# Antibody Fv design against elongation factor 1-beta

Target, elongation factor 1-beta: MGEVVATVKLMPESPDVDLEQMKIDAQNVVSEDAELHKIDEEPIAFGLVALNVMFIIDDGEGGTEIVEEKLAKLPNVNSVEVLDVRRLM

Starting Fv, with heavy (HC) and light (LC) chains each numbered sequentially: VH: QVQLVQSGAEVKKPGSSVKVSCKASGYTFGYYAYEWVRQAPGQGLEWMGIIDTYKGNTDYNQRFKGRVTITADESTSTAYMELSSLRSEDTAVYYCARRDLLGDFGEVLWGQGTLVTVSS VL: DIVMTQTPLSLSVTPGQPASISCRSSQSLLDDYGHQQLHWYLQKPGQSPQLLIYEGSNRASGVPDRFSGSGSGTDFTLKISRVEAEDVGVYYCMQTVDDPSTFGQGTKLEIK

This is the structural model for those sequences.
């Protein structure tokens, strides 16, 4: 069936955000509707570090949007950007 | 260091089987799928099949269906390809290659190849 | 199966000169998620294939910027802006949009 891997970028609201707690919160949110694969840190600038969250989900109704919306509601998350969606190999 | 190391060359008689191993080191085995490609002497590349480590799903090139079995052992970080009912035209170098399980082809890595010679 | 056709099948190039290899597929290589599932490999004499370009135009890690890929759909091109002696070998295009994955027949590059 049509399982996909999505990569979404979470931008924290400030460099002071507790990244480890943000990873835990992201994992909990993703696990409600998908399977978390990994979370990577991406240094941006001036101490700001983004999280690249990779998860596997069935590309059915709603798809990745449900996960994106829930991630956007997390505390200390400024923005969520879909970087890539591709077929699970 | 990140690498795939394949088992050594083999000489086989027609009708027998060969099992080639492909051991991963230096990275997390379970983040990748493993495919097998062969190359007969002086010929091009021929895709044989793939196993993903997410659920153990396999897909095979139909021309080998029934003769090829691809497996993976997470505990030893090793993928295997077994080819049965060998014929002289199965003489080739057999390569394993890893692909990012997430479909990102940019992380592909190849083993060194294993020569299998089938002769009477 | 998707048929991959490379042209030319051989090239003889003076060092420092450009080279261009074409790959055409029997079907579009664009997947449902917008990725061109076309890849370029170099197999140097006695070696495993090494990835040069993936997904149409992305240069693999460690590949010199004199290598570039372009194209979409069914028509793709690999270019080498200045051929060097270490570029000798056989170049293959590969599609991964449908199983079985398939390769072009190869283009042998030699130095004149």
């Amino acid at each position: 069936m049509g399982e996909v891997v999505a990569t979404v970028k979470l931008m924290p609201e400030s460099p002071d955000v507790d990244l480890e707690q943000m990873k835990i919160d992201a994992q909990n949110v993703v696990s409600e509707d998908a399977e978390l694969h990994k979370i990577d840190e991406e240094p941006i600038a001036f101490g700001l570090v983004a999280l690249n969250v990779m998860f596997i989900i069935d590309d059915g109704e709603g798809g990745t949007e449900i996960v994106e919306e829930k991630l956007a509601k997390l505390p200390n998350v400024n923005s969520v950007e879909v970087l890539d969606v591709r077929r699970l190999m | 260091q990140v690498q795939l190391v394949q088992s050594g060359a083999e000489v086989k008689k027609p009708g027998s089987s060969v099992k080639v191993s492909c051991k991963a080191s230096g990275y997390t085995f379970g983040y990748y799928a493993y495919e097998w490609v062969r190359q007969a002497p002086g010929q091009g590349l021929e895709w044989m099949g793939i196993i993903d480590t997410y659920k153990g799903n396999t897909d095979y090139n139909q021309r080998f269906k029934g003769r090829v079995t691809i497996t993976a052992d997470e505990s030893t970080s090793t993928a295997y390809m077994e080819l049965s009912s060998l014929r002289s035209e199965d003489t080739a170098v057999y390569y394993c290659a890893r692909r990012d399980l997430l479909g990102d082809f940019g992380e592909v890595l190849w083993g060194q190849g294993t020569l299998v010679t089938v002769s009477s | 199966d998707i048929v991959m056709t490379q042209t030319p099948l051989s090239l003889s190039v003076t060092p420092g000169q450009p080279a261009s290899i074409s790959c055409r597929s029997s079907q579009s290589l664009l997947d449902d998620y917008g990725h061109q599932q076309l890849h370029w490999y170099l197999q140097k004499p006695g070696q495993s294939p090494q990835l040069l370009i993936y997904e149409g135009s992305n240069r693999a890690s460690g590949v010199p910027d004199r290598f570039s890929g372009s194209g979409s759909g069914t028509d793709f091109t690999l270019k080498i802006s200045r051929v060097e002696a270490e570029d000798v070998g056989v170049y293959y295009c590969m599609q991964t949009v449908d199983d079985p994955s398939t390769f072009g027949q190869g283009t042998k590059l030699e130095i004149k």

All structures and binding changes here were predicted by computation, and none was measured.

## The light chain by the target's D84–R87 strand, and nearby heavy loops

Trial 1 tried H to K at LC position 35, and binding dropped, per the model. In CDR-L1, the histidine had hydrogen-bonded to target D84 and the V85 backbone while resting against R86. The variant could not be placed reliably. Lysine might have paired with D84, but probably could not reproduce the ring's fit.

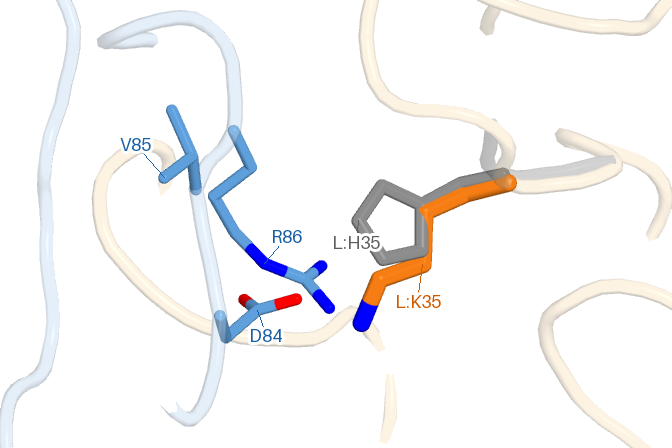
H to K at LC position 35, overlaid on the earlier pose, with the old side chain gray, the new one orange and target D84, V85 and R86 blue. Throughout, dashed lines are the polar contacts of just the one model drawn; the text counts only contacts that most of the models share.

The trial 2 variant, H to R at LC position 35 with V to Q at LC position 97, was predicted to bind worse and was dropped. The CDR-L3 valine had only grazed target R87, so losing the histidine's hydrogen bonds seemed the likelier cause, though there was no dependable pose to check.

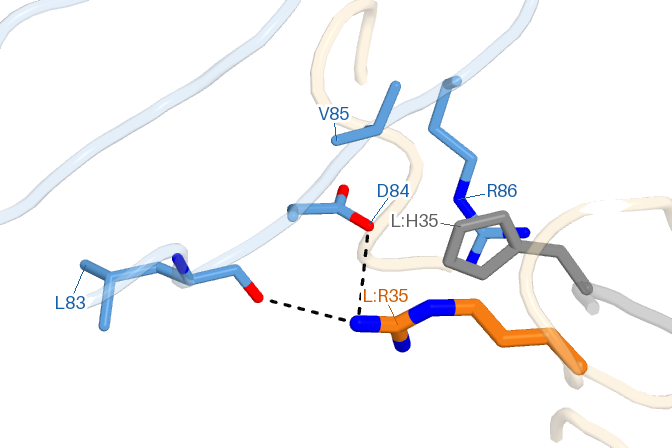
H to R at LC position 35, beside target L83, D84, V85 and R86.

In trial 3, D to E at HC position 52 and D to N at HC position 104 left the binder sticking about as before in the model. Either acid in CDR-H2 lay against target M89, and the CDR-H3 swap gave up only a faint touch on target R86. Neither was kept.

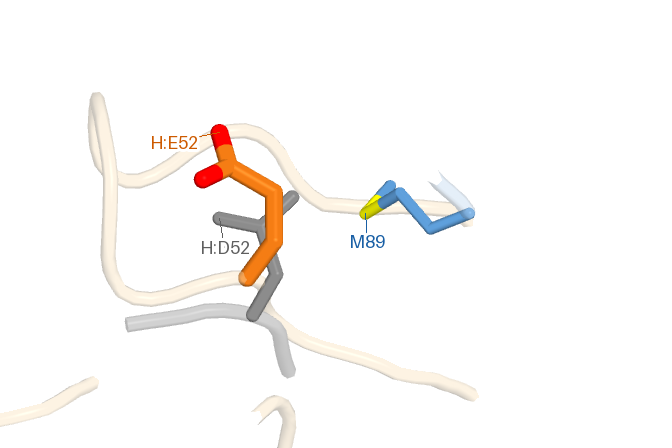
D to E at HC position 52, beside target M89.

The trial 4 mutant, Y to R at LC position 33 with H to F at LC position 35, was expected to bind less avidly than the parent sequence, still the starting design. The tyrosine had nestled among target V4, D59, V85, R86 and R87, hydrogen-bonding to D59. No trustworthy pose emerged. Either swap could have hurt, since arginine lacks the aromatic ring and phenylalanine lacks histidine's hydrogen-bonding nitrogens.

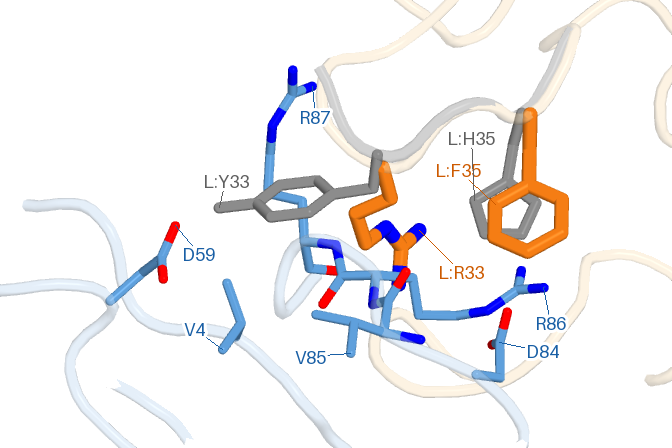
Y to R at LC position 33 and H to F at LC position 35, overlaid on the earlier pose with target V4, D59 and D84–R87.

Carrying Q to L at LC position 37 and V to L at LC position 97, the trial 5 binder formed a stronger predicted interaction and became the parent sequence. Neither leucine held steady contact with the target. LC H35 gained a hydrogen bond to target R86, while LC Y33 lost its bond to target D59. The benefit may have come indirectly through loop packing, and could not be assigned to one swap.

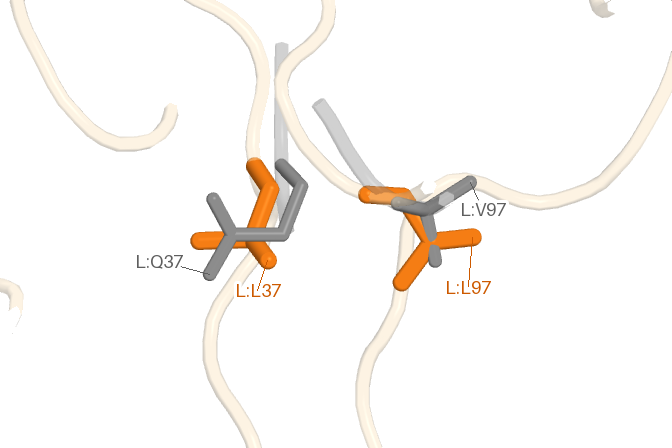
Q to L at LC position 37 and V to L at LC position 97, with no target residue near enough to draw.

## CDR-H3 and its neighbors around target R86

For trial 6, G to E at HC position 103 with D to T at HC position 104, computed binding strength stayed about level, and the pair was not kept. The glycine's backbone hydrogen bond to target R86 gave way to a glutamate that met target M54 and formed a salt bridge with K38, while the threonine leaned on R86. The glutamate also sat near target D40, so repulsion and the lost bond may have offset the gains.

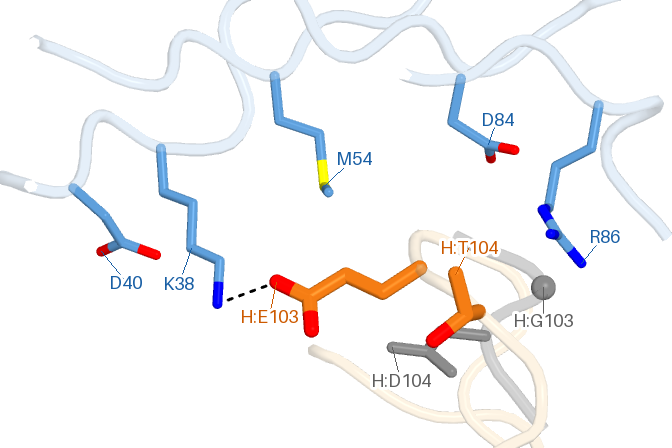
G to E at HC position 103 and D to T at HC position 104, with the old binder overlaid on the new pose near target K38, D40, M54 and R86.

Trial 7 tried D to N at HC position 104 alone; binding held steady, per the model, and the parent sequence stayed. Both side chains only brushed target R86, suggesting that the negative charge contributed little.

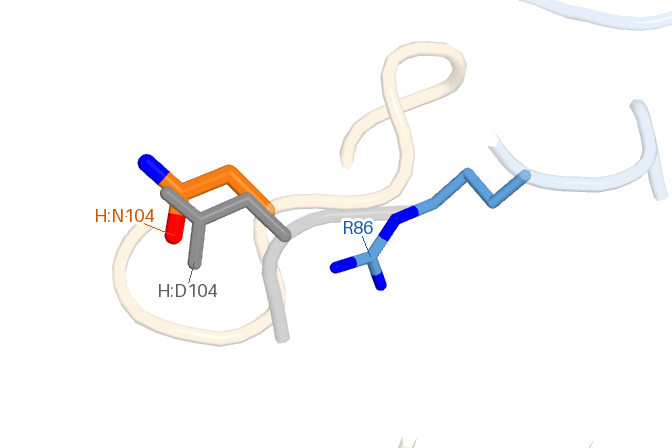
D to N at HC position 104, beside target R86.

The trial 8 variant, D to R at HC position 104, brought no predicted gain or loss and was set aside. Instead of grazing target R86, this position now approached the like-charged K38. LC D32 lost a salt bridge to target R87, and LC Y33 lost contact with target V4. The contacts did not explain why this cost so little.

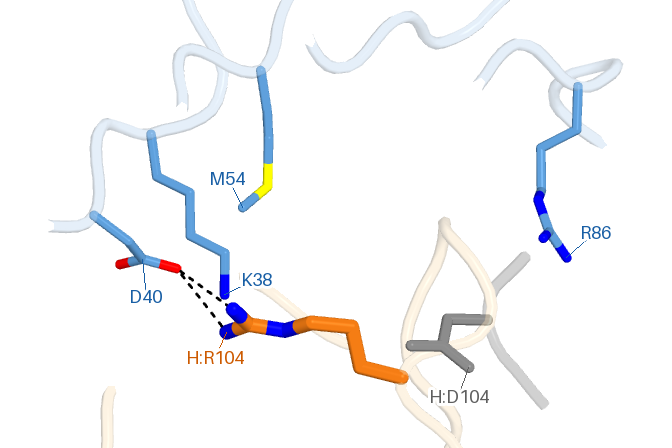
D to R at HC position 104, with target K38, D40, M54 and R86.

In trial 9, G to Y at HC position 103 and Y to D at LC position 33 made the binder stick far less tightly in the model. The glycine had bonded through its backbone to target R86, and the LC tyrosine had covered target V4, V85 and R86. With no reliable placement, this trial could not separate the two effects.

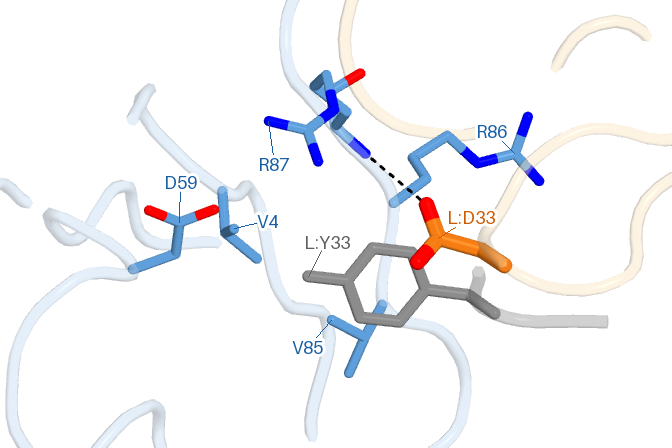
Y to D at LC position 33, among target V4, D59 and V85–R87.

The trial 10 mutant, Y to D at LC position 33 alone, was expected to bind far less avidly than the parent sequence. This swap was thus enough for a large loss. The pose was uncertain, but a short acid probably could not replace the ring's broad contact, and may have been repelled by target D59.

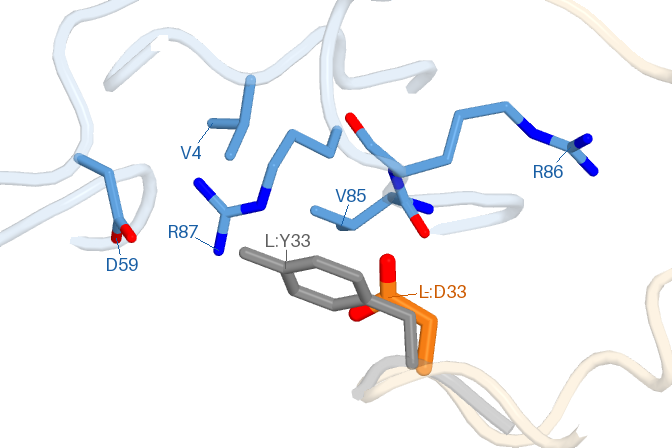
Y to D at LC position 33, overlaid on the earlier pose with target V4, D59 and V85–R87.

Carrying L to T at HC position 101, the trial 11 binder roughly matched the parent sequence in predicted strength and was not adopted. The leucine had rested on target H37, whereas threonine made no lasting contact. That contact appeared dispensable.

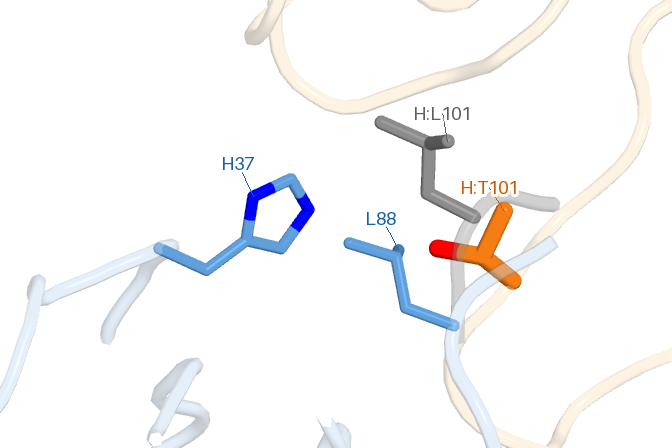
L to T at HC position 101, with target H37 and L88.

For trial 12, D to Y at HC position 52 with H to V at LC position 35, computed binding strength shrank sharply. The aspartate had touched target M89, and the histidine had hydrogen-bonded to target D84 and R86. No convincing pose was found. A valine side chain cannot make those bonds, though the bulky tyrosine may also have hurt.

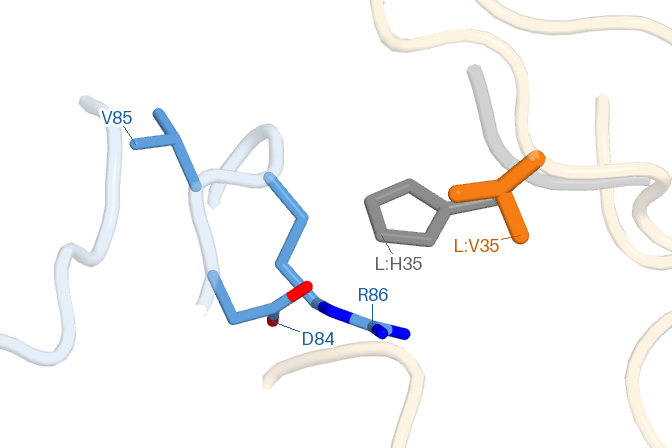
H to V at LC position 35, overlaid on the earlier pose with target D84, V85 and R86.

Trial 13 tried G to T at HC position 103 with Y to D at LC position 33; binding fell steeply, per the model, and the pose was unresolved. Removing the tyrosine from target V4, V85 and R86 had been enough for such a loss in trial 10, so the threonine's own effect remained unknown.

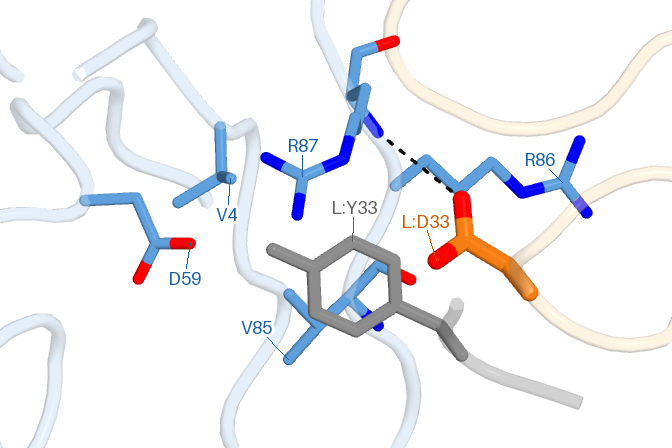
Y to D at LC position 33, beside target V4, D59 and V85–R87.

The trial 14 variant, D to P at HC position 104 with T to G at LC position 96, was predicted to bind better and became the parent sequence. Proline skimmed target R86 as aspartate had, and LC position 96 made no steady contact before or after. Contacts were actually lost between HC Y31 and target K38, HC G103 and target R86, and LC D32 and target R87. These losses did not explain the gain. Proline restricts a backbone and glycine frees it, so either may have favored a better loop shape.

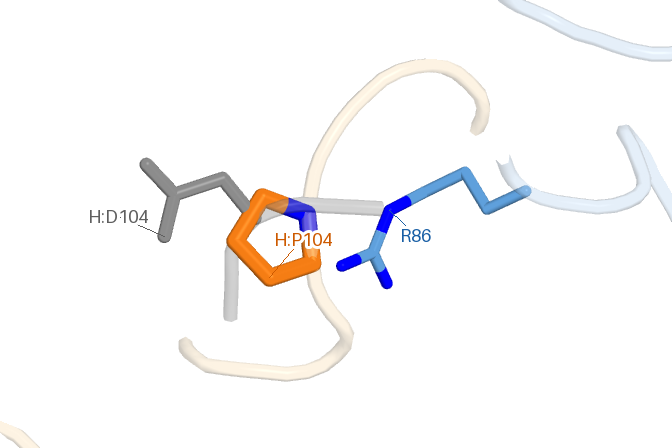
D to P at HC position 104, beside target R86.

## The heavy loops around target E35, H37 and I56

Put simply, Y to K at HC position 54 made the trial 15 binder stick less tightly in the model. This CDR-H2 tyrosine had hydrogen-bonded to target E35 and lain against E35, I56 and L88. Lysine offered only a salt bridge to E35. Despite contacts gained elsewhere, including LC D32 with target R87, the ring's nonpolar fit seemed worth more than a charge pair.

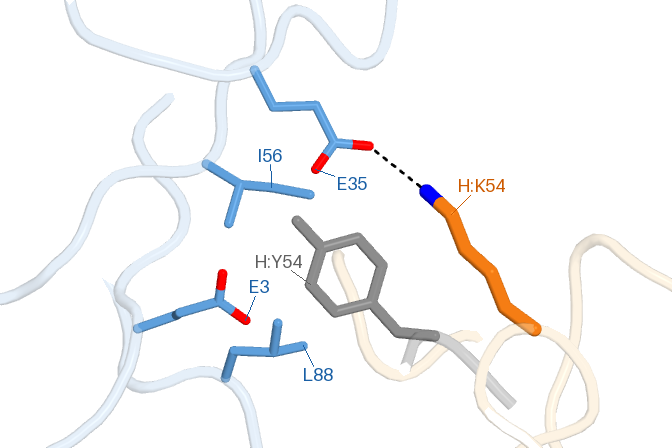
Y to K at HC position 54, with target E3, E35, I56 and L88.

The trial 16 mutant, L to V at HC position 102 with P to V at HC position 104, was expected to bind less avidly than the parent sequence. HC V102 still met target V5 and H37 but traded I56 for M54, and HC V104 settled against target D84. HC Y31 and LC D32 regained their contacts with target K38 and R87. The shorter reach at HC position 102, the loss of proline, or both may have outweighed these additions.

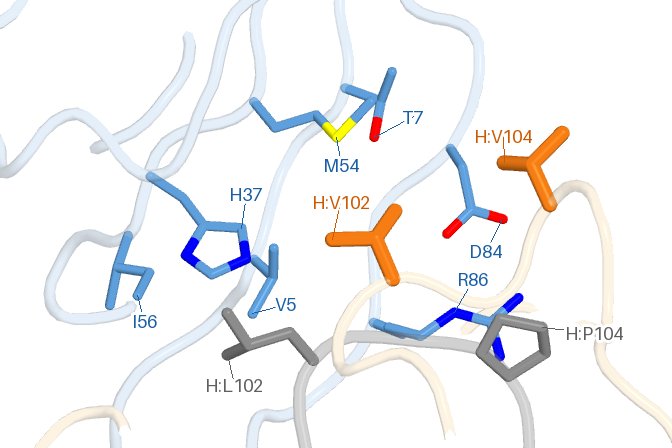
L to V at HC position 102 and P to V at HC position 104, with target V5, H37, M54, I56, D84 and R86.

Carrying F to E at HC position 29, the trial 17 binder formed a stronger predicted interaction than the parent sequence, and the swap was kept. Neither side chain at this CDR-H1 position steadily touched the target. New contacts joined HC Y31 to target I56, HC F105 to target R86 and LC Y33 to target D59, while LC H35 lost its hydrogen bond to R86. The swap may have acted by shifting the loops.

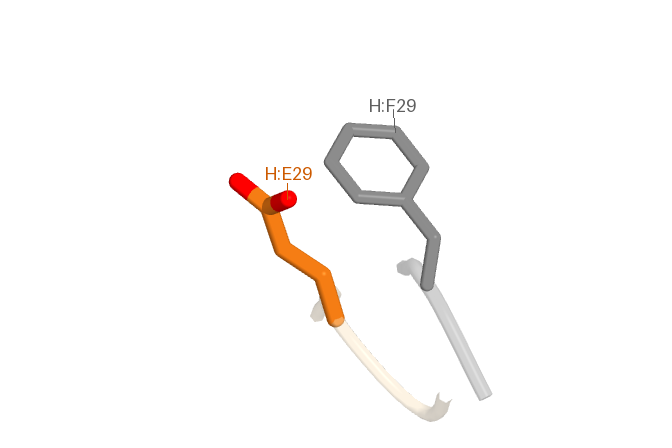
F to E at HC position 29, with no target residue near enough to draw.

## The whole interface

The trial 17 design was the best overall, with a confidently modelled interface and far better predicted binding than the start. It carried F to E at HC position 29, D to P at HC position 104, Q to L at LC position 37, T to G at LC position 96 and V to L at LC position 97.

Final sequence: VH: QVQLVQSGAEVKKPGSSVKVSCKASGYTEGYYAYEWVRQAPGQGLEWMGIIDTYKGNTDYNQRFKGRVTITADESTSTAYMELSSLRSEDTAVYYCARRDLLGPFGEVLWGQGTLVTVSS VL: DIVMTQTPLSLSVTPGQPASISCRSSQSLLDDYGHQLLHWYLQKPGQSPQLLIYEGSNRASGVPDRFSGSGSGTDFTLKISRVEAEDVGVYYCMQGLDDPSTFGQGTKLEIK

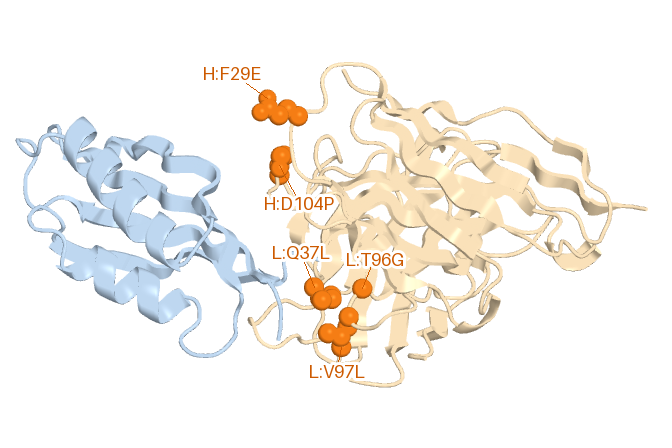
The final complex, with the target pale blue, the binder pale orange and side chains that differ from the start as orange spheres.

Along the target's D84–R87 strand, the predictions favored rings that also hydrogen-bond: LC Y33, reaching target V4 and D59, and LC H35, bonding to target D84 and V85. In the final model, LC E55 formed a salt bridge with target R86, HC F105 lay against it, and LC G96 and L97 made backbone hydrogen bonds with target R87.

On the heavy side, they favored the aromatic HC Y54 over target I56 and L88, with its hydrogen bond to E35, and, less certainly, a leucine at HC position 102 against target V5, H37 and I56. HC K55 paired with target E3 but was never varied. HC position 101 tolerated threonine, and HC position 104 tolerated acidic, neutral and basic side chains.

The predictions disfavored replacing the contact rings with charged side chains, above all aspartate at LC position 33, even where an opposite charge lay nearby. Every predicted gain came from keeping those rings and changing loop positions that had little or no direct contact with the target.